# Designing a minibinder against a Mycolicibacterium anti-sigma-factor antagonist

How can a small helical protein grip a surface that is both charged and oily? The site on this target, an anti-sigma-factor antagonist from Mycolicibacterium, mixes aspartates and an arginine with leucine, methionine and tryptophan. A binder must cover nonpolar side chains without depriving nearby polar groups of partners. All structures here are computer models, and the binding outcomes are predicted from them rather than measured.

Target sequence: MAQTRTTDNGRRRGPVRADTVLTIDTQWYDPAVTVVTVGGVVDAANVDSLIDTVLDRAMLCCSMIVDMRGVRYLSVSGFEALRLLDARCALADTRWTVIPSSAVRRLLRRFDLTGQVPTTASLEQAFAAAELHVPIVQFAGPDGDNKTA

Starting binder, 74 residues: PPNETERERKRREVRMAYLIEKGKEIIEWIRNGEYEKFLKKQSVLIEHYKNQPDPILKEKIGEILKKAEEEVKK

Predicted complex (target, then binder):
């Protein structure tokens, strides 16, 4: 049985197979933006945990970034989950984007023929799309002047 | 709220429906002794309460958290 963890915390009895481990971390950046960082393997055995974690944020934030650059494998079930999440984000009026790994990008090119799942190339680009266009200098300093969009 | 767009109203309605359903699930989990499910969802709602810009949704989240605490103490 594949197991899912939201943090990379623990040890289990016996060896942990890296090809079955899903990791999920979440971070809140401002009142309206959440980043969900996903790593490892997404398959039918663990995809419900991914959906639950992402939906918990998608339904209540204004913008969400799902960073999948650490995903080494995405099954067809994982792709179907991304399409489900896109439909749910549209219903909740939540802007979202995926930052794909090579594995995720290949699956999207093969199965997301209409381009429904939104993607960006980097975390920096995802933040620019999700937040007010705050100059890099403000992130380096303690300015605190935020705008909503 | 006055001056609210139709898009903003529909967004709140969908999100409110989600919160109502989640509140019912949490009470059921507490009553059934499924405390891991409750605690996981409680932590998520606390995070959203702290960060929710819509005061109507924020008030509802607070109500859910309060009722859950009361239910645990029964």
């Amino acid at each position: 049985m594949a197991q899912t963890r939201t943090t990379d915390n623990g040890r289990r009895r016996g060896p942990v197979r890296a090809d079955t481990v899903l990791t999920i971390d979440t971070q809140w950046y401002d009142p309206a933006v959440t980043v969900v960082t996903v790593g490892g393997v997404v398959d039918a055995a663990n995809v419900d945990s991914l959906i639950d974690t992402v939906l918990d944020r998608a339904m209540l934030c204004c913008s969400m970034i799902v960073d999948m650059r650490g995903v080494r494998y995405l099954s067809v079930s994982g792709f179907e989950a991304l399409r489900l999440l896109d439909a749910r984000c549209a219903l909740a009026d939540t802007r979202w984007t995926v930052i794909p790994s090579s594995a995720v990008r290949r699956l999207l090119r093969r199965f997301d023929l209409t381009g429904q799942v939104p993607t960006t190339a980097s975390l920096e680009q995802a933040f620019a799309a999700a937040e007010l266009h705050v100059p890099i200098v403000q992130f380096a300093g303690p300015d605190g002047d935020n705008k909503t969009a | 709220p006055p001056n609210e767009t139709e898009r903003e109203r529909k967004r709140r309605e969908v999100r409110m429906a989600y919160l109502i359903e989640k509140g019912k699930e949490i009470i059921e989990w507490i009553r059934n002794g499924e405390y891991e499910k409750f605690l996981k969802k409680q932590s998520v709602l606390i995070e959203h309460y702290k960060n929710q810009p819509d005061p109507i949704l924020k008030e509802k989240i607070g109500e859910i958290l309060k009722k859950a605490e009361e239910e645990v103490k029964k």

The binder initially presents two helices. Helix 1 brings arginines toward target D93 and its neighbors, while helix 2 lies against target W28, D56 and R57. Both touch target L60. Each round edits the current lead, beginning with this design, and is judged against it.

## Round 1: R15Y and Y18F

R15Y and Y18F, both in helix 1, sharply decrease predicted affinity. Binder R15 normally hydrogen-bonds to target T94 and the backbone of target M59, C61 and A92, a network tyrosine is ill equipped to reproduce. Phenylalanine lacks the hydroxyl that binder Y18 offers target D56. Either loss could matter, but the variant has no reliable pose to inspect.

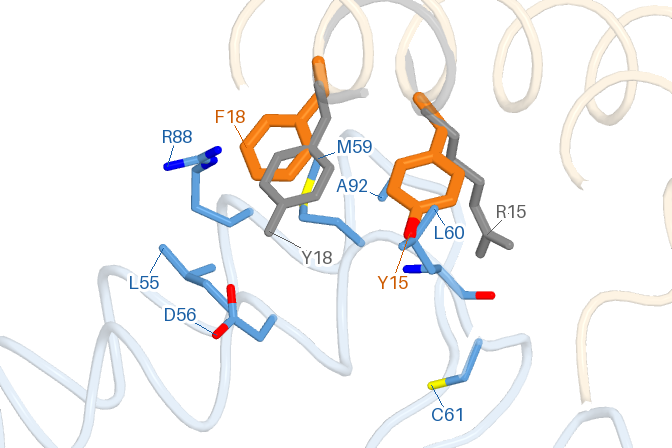
R15Y and Y18F overlaid on the earlier pose near target D56, M59, L60 and A92, with old side chains gray, new ones orange and target residues blue. Here and below, any dashes link polar atoms that lie close in one sampled model; the text counts only contacts that most of the models share.

## Round 2: R15M and N51A

Pairing R15M with N51A is computed to be highly unfavorable, and the binder's placement becomes uncertain. Methionine retains a long, flexible chain but none of arginine's hydrogen-bond donors. In helix 2, alanine cannot supply the hydrogen bond between binder N51 and target W28.

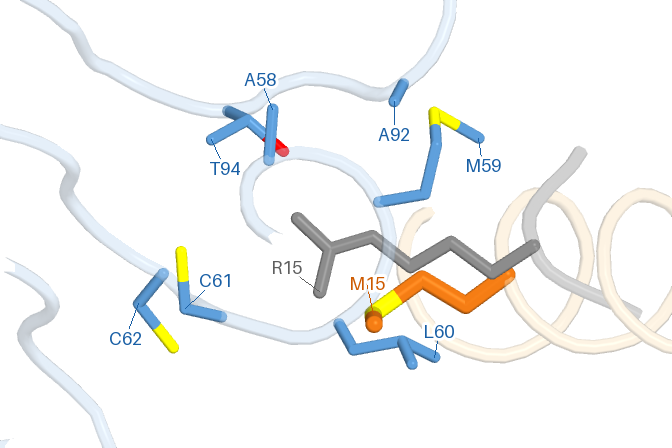
R15M beside target M59, C61, A92 and T94.

## Round 3: V44D and N51F

V44D and N51F are expected to hurt binding. Binder V44, in helix 2, rests against target D56 and R57; aspartate instead puts a negative charge beside D56, probably causing repulsion. Binder F51 still touches target W28 but gives up the hydrogen bond.

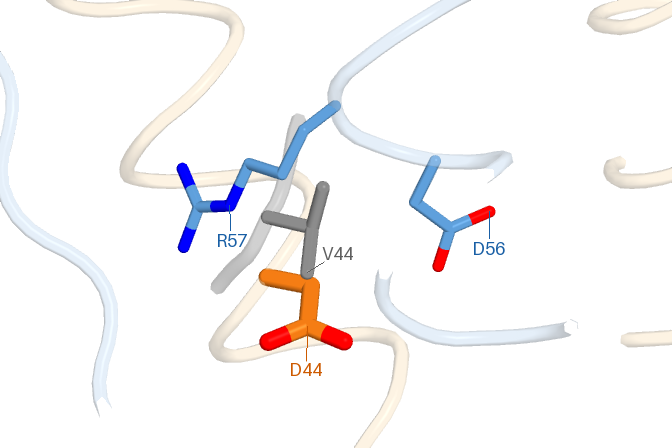
V44D next to target D56 and R57.

## Round 4: R7E and K41Y

With R7E and K41Y, predicted affinity falls steeply and no dependable complex emerges. Both edits remove positive charges from acidic partners: binder R7 in helix 1 forms a salt bridge with target D93, and binder K41 in helix 2 pairs with target D52 and D56. Glutamate may even repel D93.

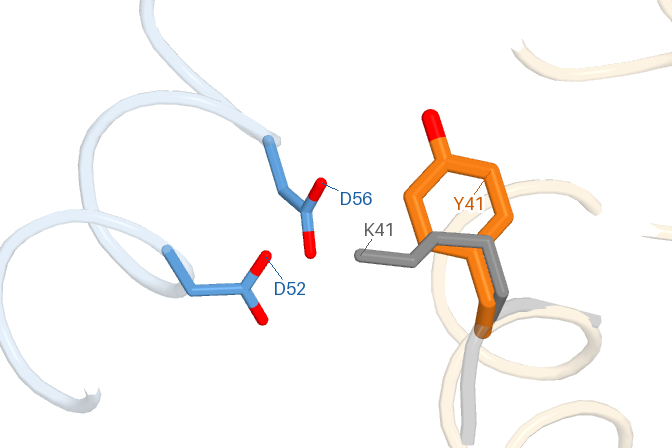
K41Y superimposed on the earlier pose beside target D52 and D56.

## Round 5: R7E and R15K

R7E combined with R15K is predicted to diminish binding greatly, again leaving the pose unresolved. Lysine preserves the charge at binder position 15, but lacks the broad, flat guanidinium group that lets arginine donate hydrogen bonds in several directions. Its effect cannot be separated from the charge reversal facing target D93.

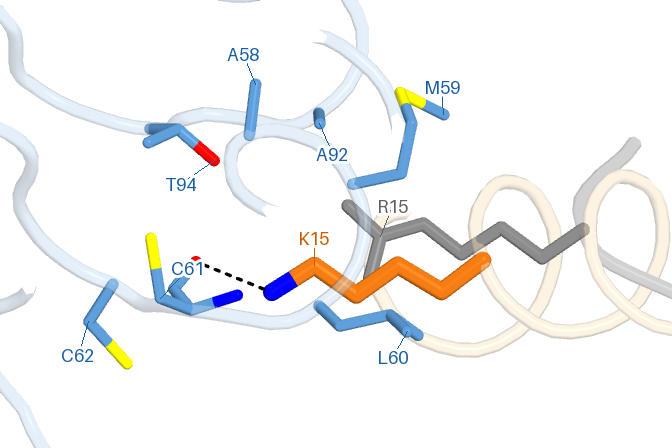
R15K near target M59, C61, A92 and T94.

## Round 6: Q42A and S43K

Q42A and S43K are computed to be favorable, and both enter the current lead. Neither helix 2 position touches the target consistently, before or after. Binder Y18 and H48 now pack against target D56, although H48 loses its hydrogen bond to that residue's backbone and binder K41 loses its salt bridge to target D52.

These contacts do not clearly explain the gain. Alanine and lysine both suit helices, so a steadier helix 2 is one possibility.

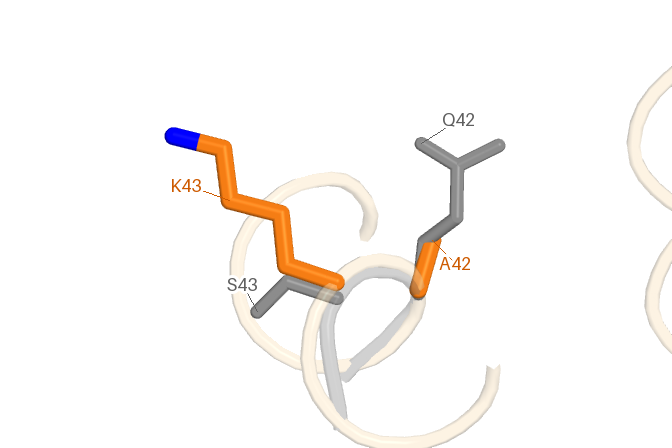
Q42A and S43K, with the old binder laid onto the new pose and no target residue close enough to draw.

## Round 7: E36V and H48Y

E36V and H48Y, both in helix 2, bring a large decrease in predicted affinity. Binder position 36 stays clear of the target. At position 48, tyrosine keeps histidine's contacts with target W28, R57 and L60, loses D56 and hydrogen-bonds to target T34.

Meanwhile, binder R15 lets go of target L60 and the D93 backbone, and binder Y18 stops packing on target D56. The larger ring may disturb how the helices sit.

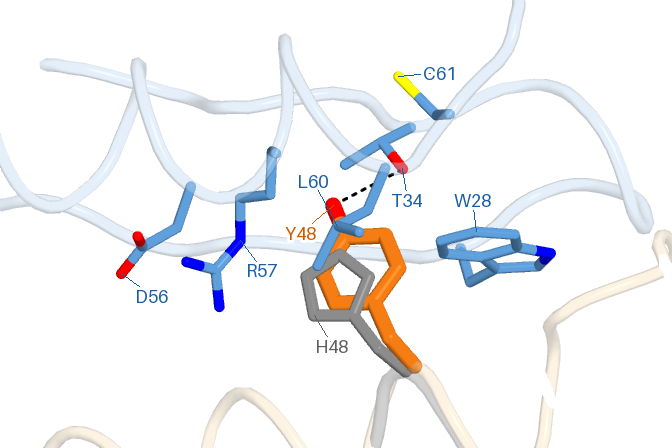
H48Y among target W28, T34, R57 and L60, with the old binder laid onto the new pose.

## Round 8: E4W and Q52N

E4W and Q52N are predicted to diminish binding. Binder position 4, in the N-terminal loop, has no lasting target contact with either side chain. In the loop after helix 2, asparagine preserves the hydrogen bond from binder Q52 to the target L60 backbone. Its shorter reach might tug on that loop, but the mixed contact changes elsewhere offer no clear cause.

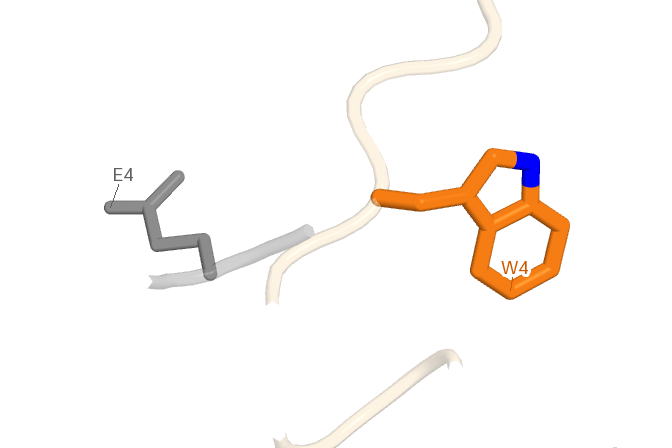
E4W, with the old binder laid onto the new pose and no target residue near enough to show.

## Round 9: N3D and R15E

N3D with R15E is expected to hurt considerably, and the complex cannot be modeled with confidence. Binder N3 is a loop residue without a steady target partner, so R15E is the likelier cause. It places a negative hydrogen-bond acceptor where target backbone carbonyls call for donors.

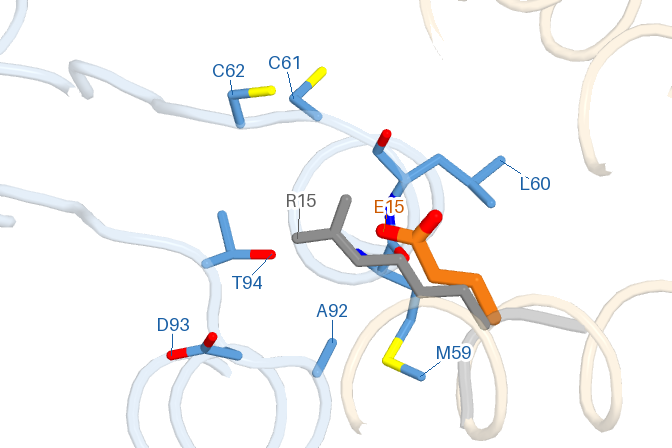
R15E overlaid on the earlier pose near target M59, C61, A92, D93 and T94.

## Round 10: R7E and Y18I

For R7E and Y18I, predicted affinity drops sharply, with no trustworthy pose. Binder Y18 covers target M59 and L60 while hydrogen-bonding to target D56. Isoleucine is nonpolar but has neither the reach nor the hydroxyl for this double role. R7E also removes the salt bridge to target D93, so either edit could be responsible.

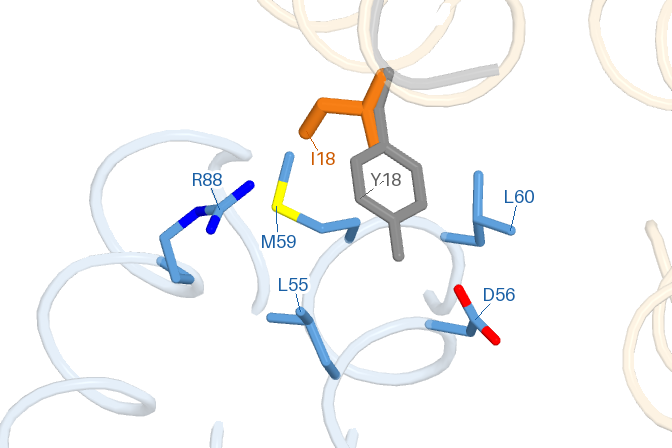
Y18I superimposed on the earlier pose beside target D56, M59 and L60.

## Round 11: W29E and H48A

W29E and H48A are predicted to boost binding, and both are carried forward. Binder position 29, in helix 1, has no stable target contact in either form. Whereas binder H48 touches target W28, D56, R57 and L60, alanine touches only L60.

The pose shifts: binder V44 gains packing against target R57 and binder E47 against target W28, while binder V14 and R15 shed some contacts. Removing bulk may let helix 2 settle more comfortably, although W29E could also contribute.

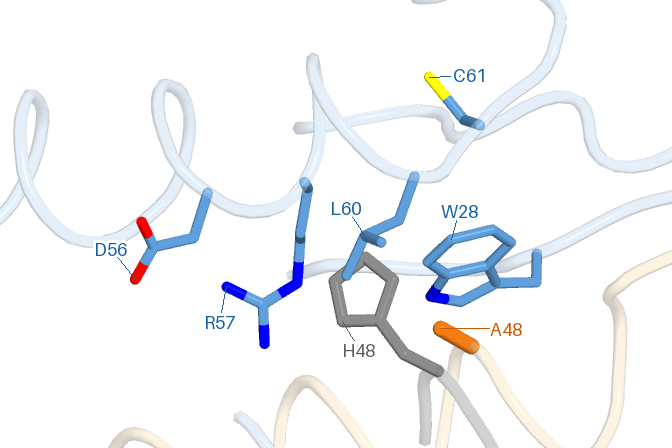
H48A facing target W28, D56, R57 and L60.

## Round 12: V14A and N51L

V14A and N51L are computed to be strongly unfavorable. In helix 1, binder A14 still meets target L91, though with less nonpolar surface than valine offers. Binder L51 keeps the contact with target W28 and adds target Y29. Thinner packing on L91 may be costly, but the contacts alone do not account for so large a decline.

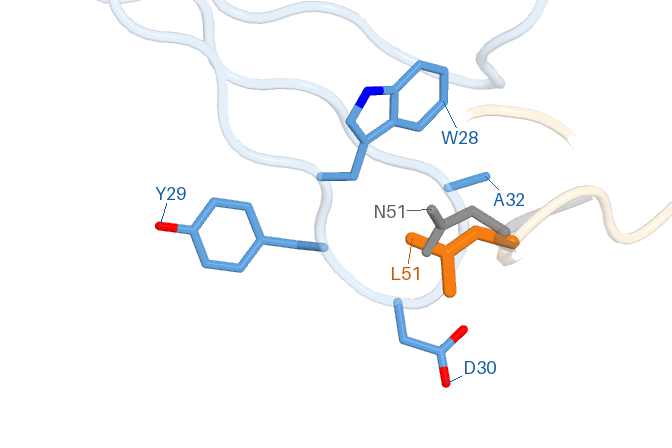
N51L near target W28, Y29 and D30.

## Round 13: R7K and R15M

Predicted affinity decreases markedly with R7K and R15M. Binder K7 maintains the salt bridge to target D93, which points suspicion at position 15. There, methionine merely rests on target L60, abandoning the hydrogen bonds to target C61, A92 and T94.

In a shifted pose, binder R11 takes over the backbone bonds to C61 and A92 at the expense of its own salt bridge to D93. This suggests that the site has a strong appetite for arginine.

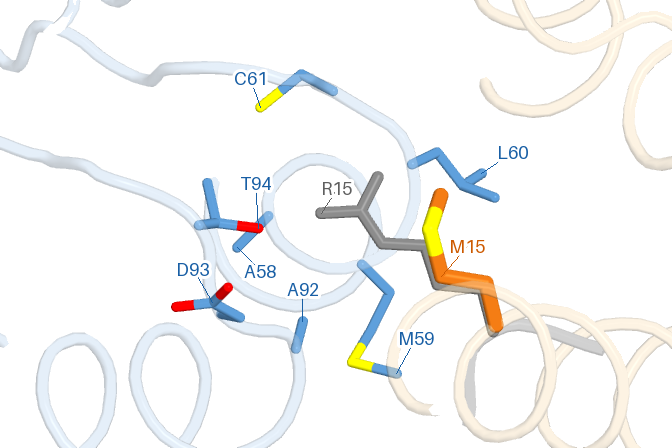
R15M with target L60, C61, A92 and T94.

## Round 14: A48K and P53Y

A48K and P53Y are expected to hurt binding badly, and no convincing pose remains. Lysine introduces length and charge where binder A48 meets nonpolar target L60. Tyrosine replaces the rigid loop residue, binder P53, that lies against target C62. Crowding and a looser loop are both plausible causes.

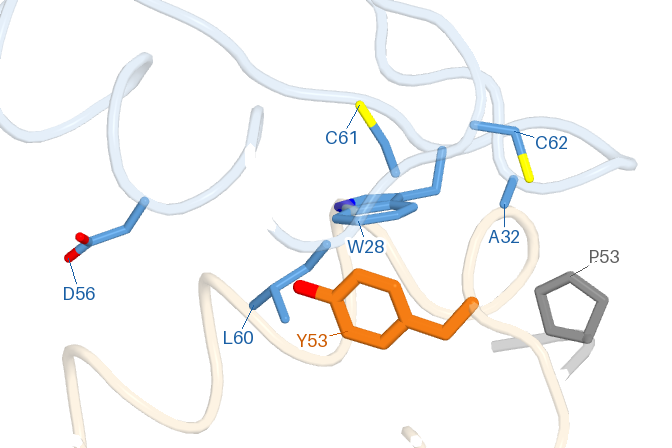
P53Y overlaid on the earlier pose near target A32, C61 and C62.

## Round 15: L45F and E47D

L45F with E47D, both in helix 2, is predicted to diminish binding substantially. Binder E47 packs on and hydrogen-bonds to target W28 while forming a salt bridge with target R57. Aspartate, one carbon shorter, only grazes them, suggesting that the right charge also needs the right reach. Binder F45 loses leucine's faint contact with target L60.

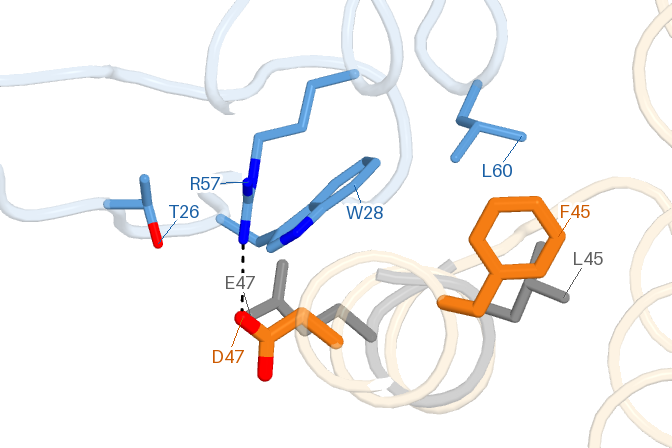
E47D and L45F near target W28, R57 and L60.

## Round 16: N51Y and P53I

N51Y and P53I lower predicted affinity by a wide margin. Binder Y51 extends beyond target W28 to Y29 and D30, and binder I53 still touches target C62. However, the pose moves and binder Y18 no longer packs on target D56. The larger ring, or the loss of proline's rigidity, may displace the binder.

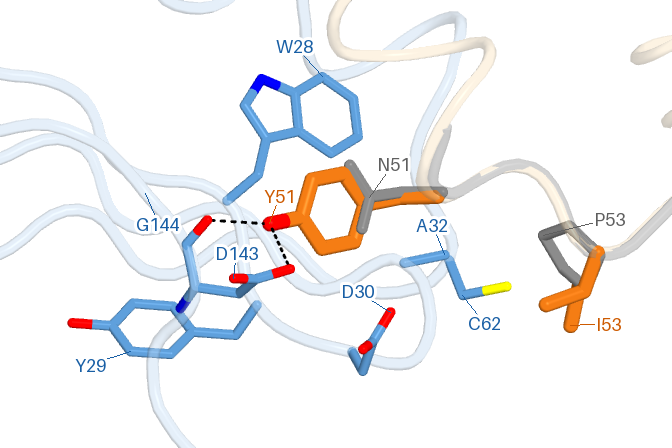
N51Y and P53I near target W28, Y29, D30 and C62, with the old binder laid onto the new pose.

## Round 17: E21I and A48M

Together, E21I and A48M are computed to be very unfavorable. Binder position 21, in helix 1, makes no steady target contact. Methionine at 48 reaches past target L60 to W28 and R57, much as histidine does, while binder P53 loses target C62. Refilling this space may prop the end of helix 2 away from the target.

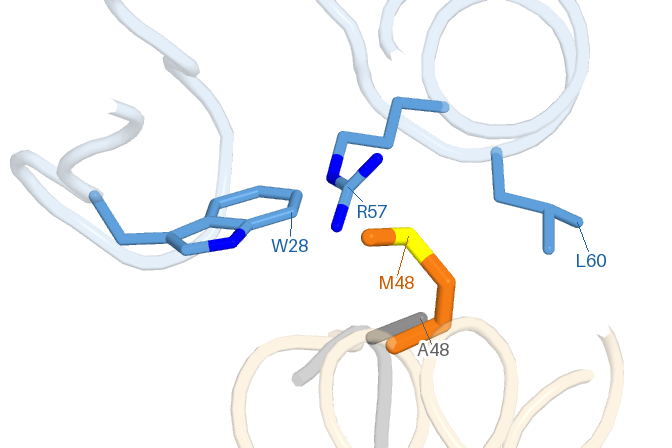
A48M against target W28, R57 and L60.

## Round 18: R11K and V14W

R11K and V14W produce a steep decrease in predicted affinity. Binder K11 trades arginine's salt bridge with target D93 for a backbone hydrogen bond. Binder W14 only brushes target M59 and L91, whereas valine packs against L91. The pose shifts and binder Y18 loses its packing on target D56, suggesting that the bulky ring fits poorly.

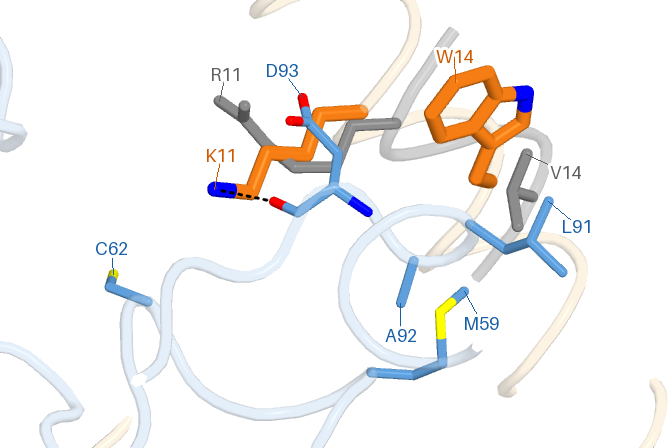
R11K and V14W near target M59, L91 and D93.

## Round 19: E47Q and N51D

E47Q and N51D are predicted to diminish binding severely. Binder Q47 still lies on target W28, but loses both the hydrogen bond to it and the salt bridge to target R57. Binder D51 also stays on W28, yet brings a negative charge close to target D30. Lost attraction and new repulsion probably both contribute.

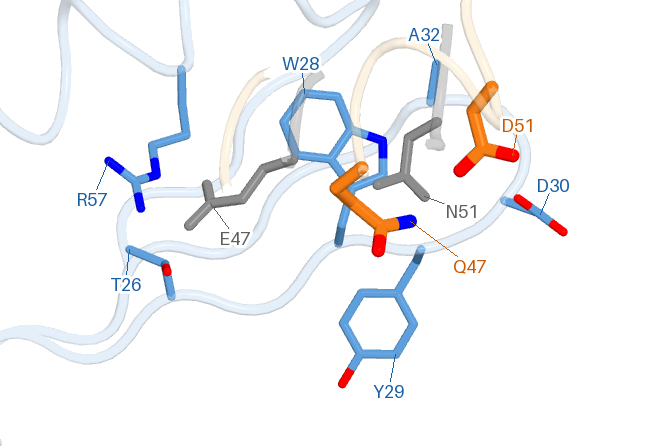
E47Q and N51D among target W28, D30 and R57.

## What this target wants from a binder

The best design is the lead from round 11, carrying W29E, Q42A, S43K and H48A. Its interface is modeled with confidence, and its predicted affinity is far higher than that of the starting binder.

Final sequence: PPNETERERKRREVRMAYLIEKGKEIIEEIRNGEYEKFLKKAKVLIEAYKNQPDPILKEKIGEILKKAEEEVKK

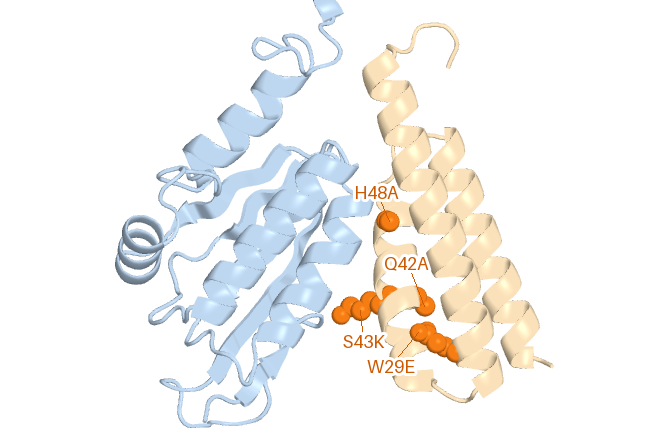
The whole final complex, with the target pale blue, the binder pale orange and side chains that differ from the start as orange spheres.

Because every round changes two residues, individual preferences remain inferences. On binder helix 1, the predictions favor arginine at 15, hydrogen-bonding to target T94 and the backbone of target C61 and A92; every variant replacing it fares much worse. They also favor positive charge at 7 and arginine at 11 for target D93, a compact valine at 14 against target L91, and tyrosine at 18 to join target D56 with the nonpolar M59 and L60. Binder L19 adds packing on L60.

On binder helix 2, the predictions favor uncharged valine at 44 against target D56 and R57, full-length glutamate at 47 for target W28 and R57, alanine at 48 over target L60, and asparagine at 51 beside W28. In the final model, binder K40 and K43 also form salt bridges with target D52 and D8, respectively. In the following loop, binder Q52 bonds to the target L60 backbone and binder P53 rests on target C62.

The predictions argue against acidic side chains near target D30, D56 or D93, and against added bulk at binder positions 14, 48 and 51. They favor polar groups that reach their partners and nonpolar groups small enough to let both helices sit close.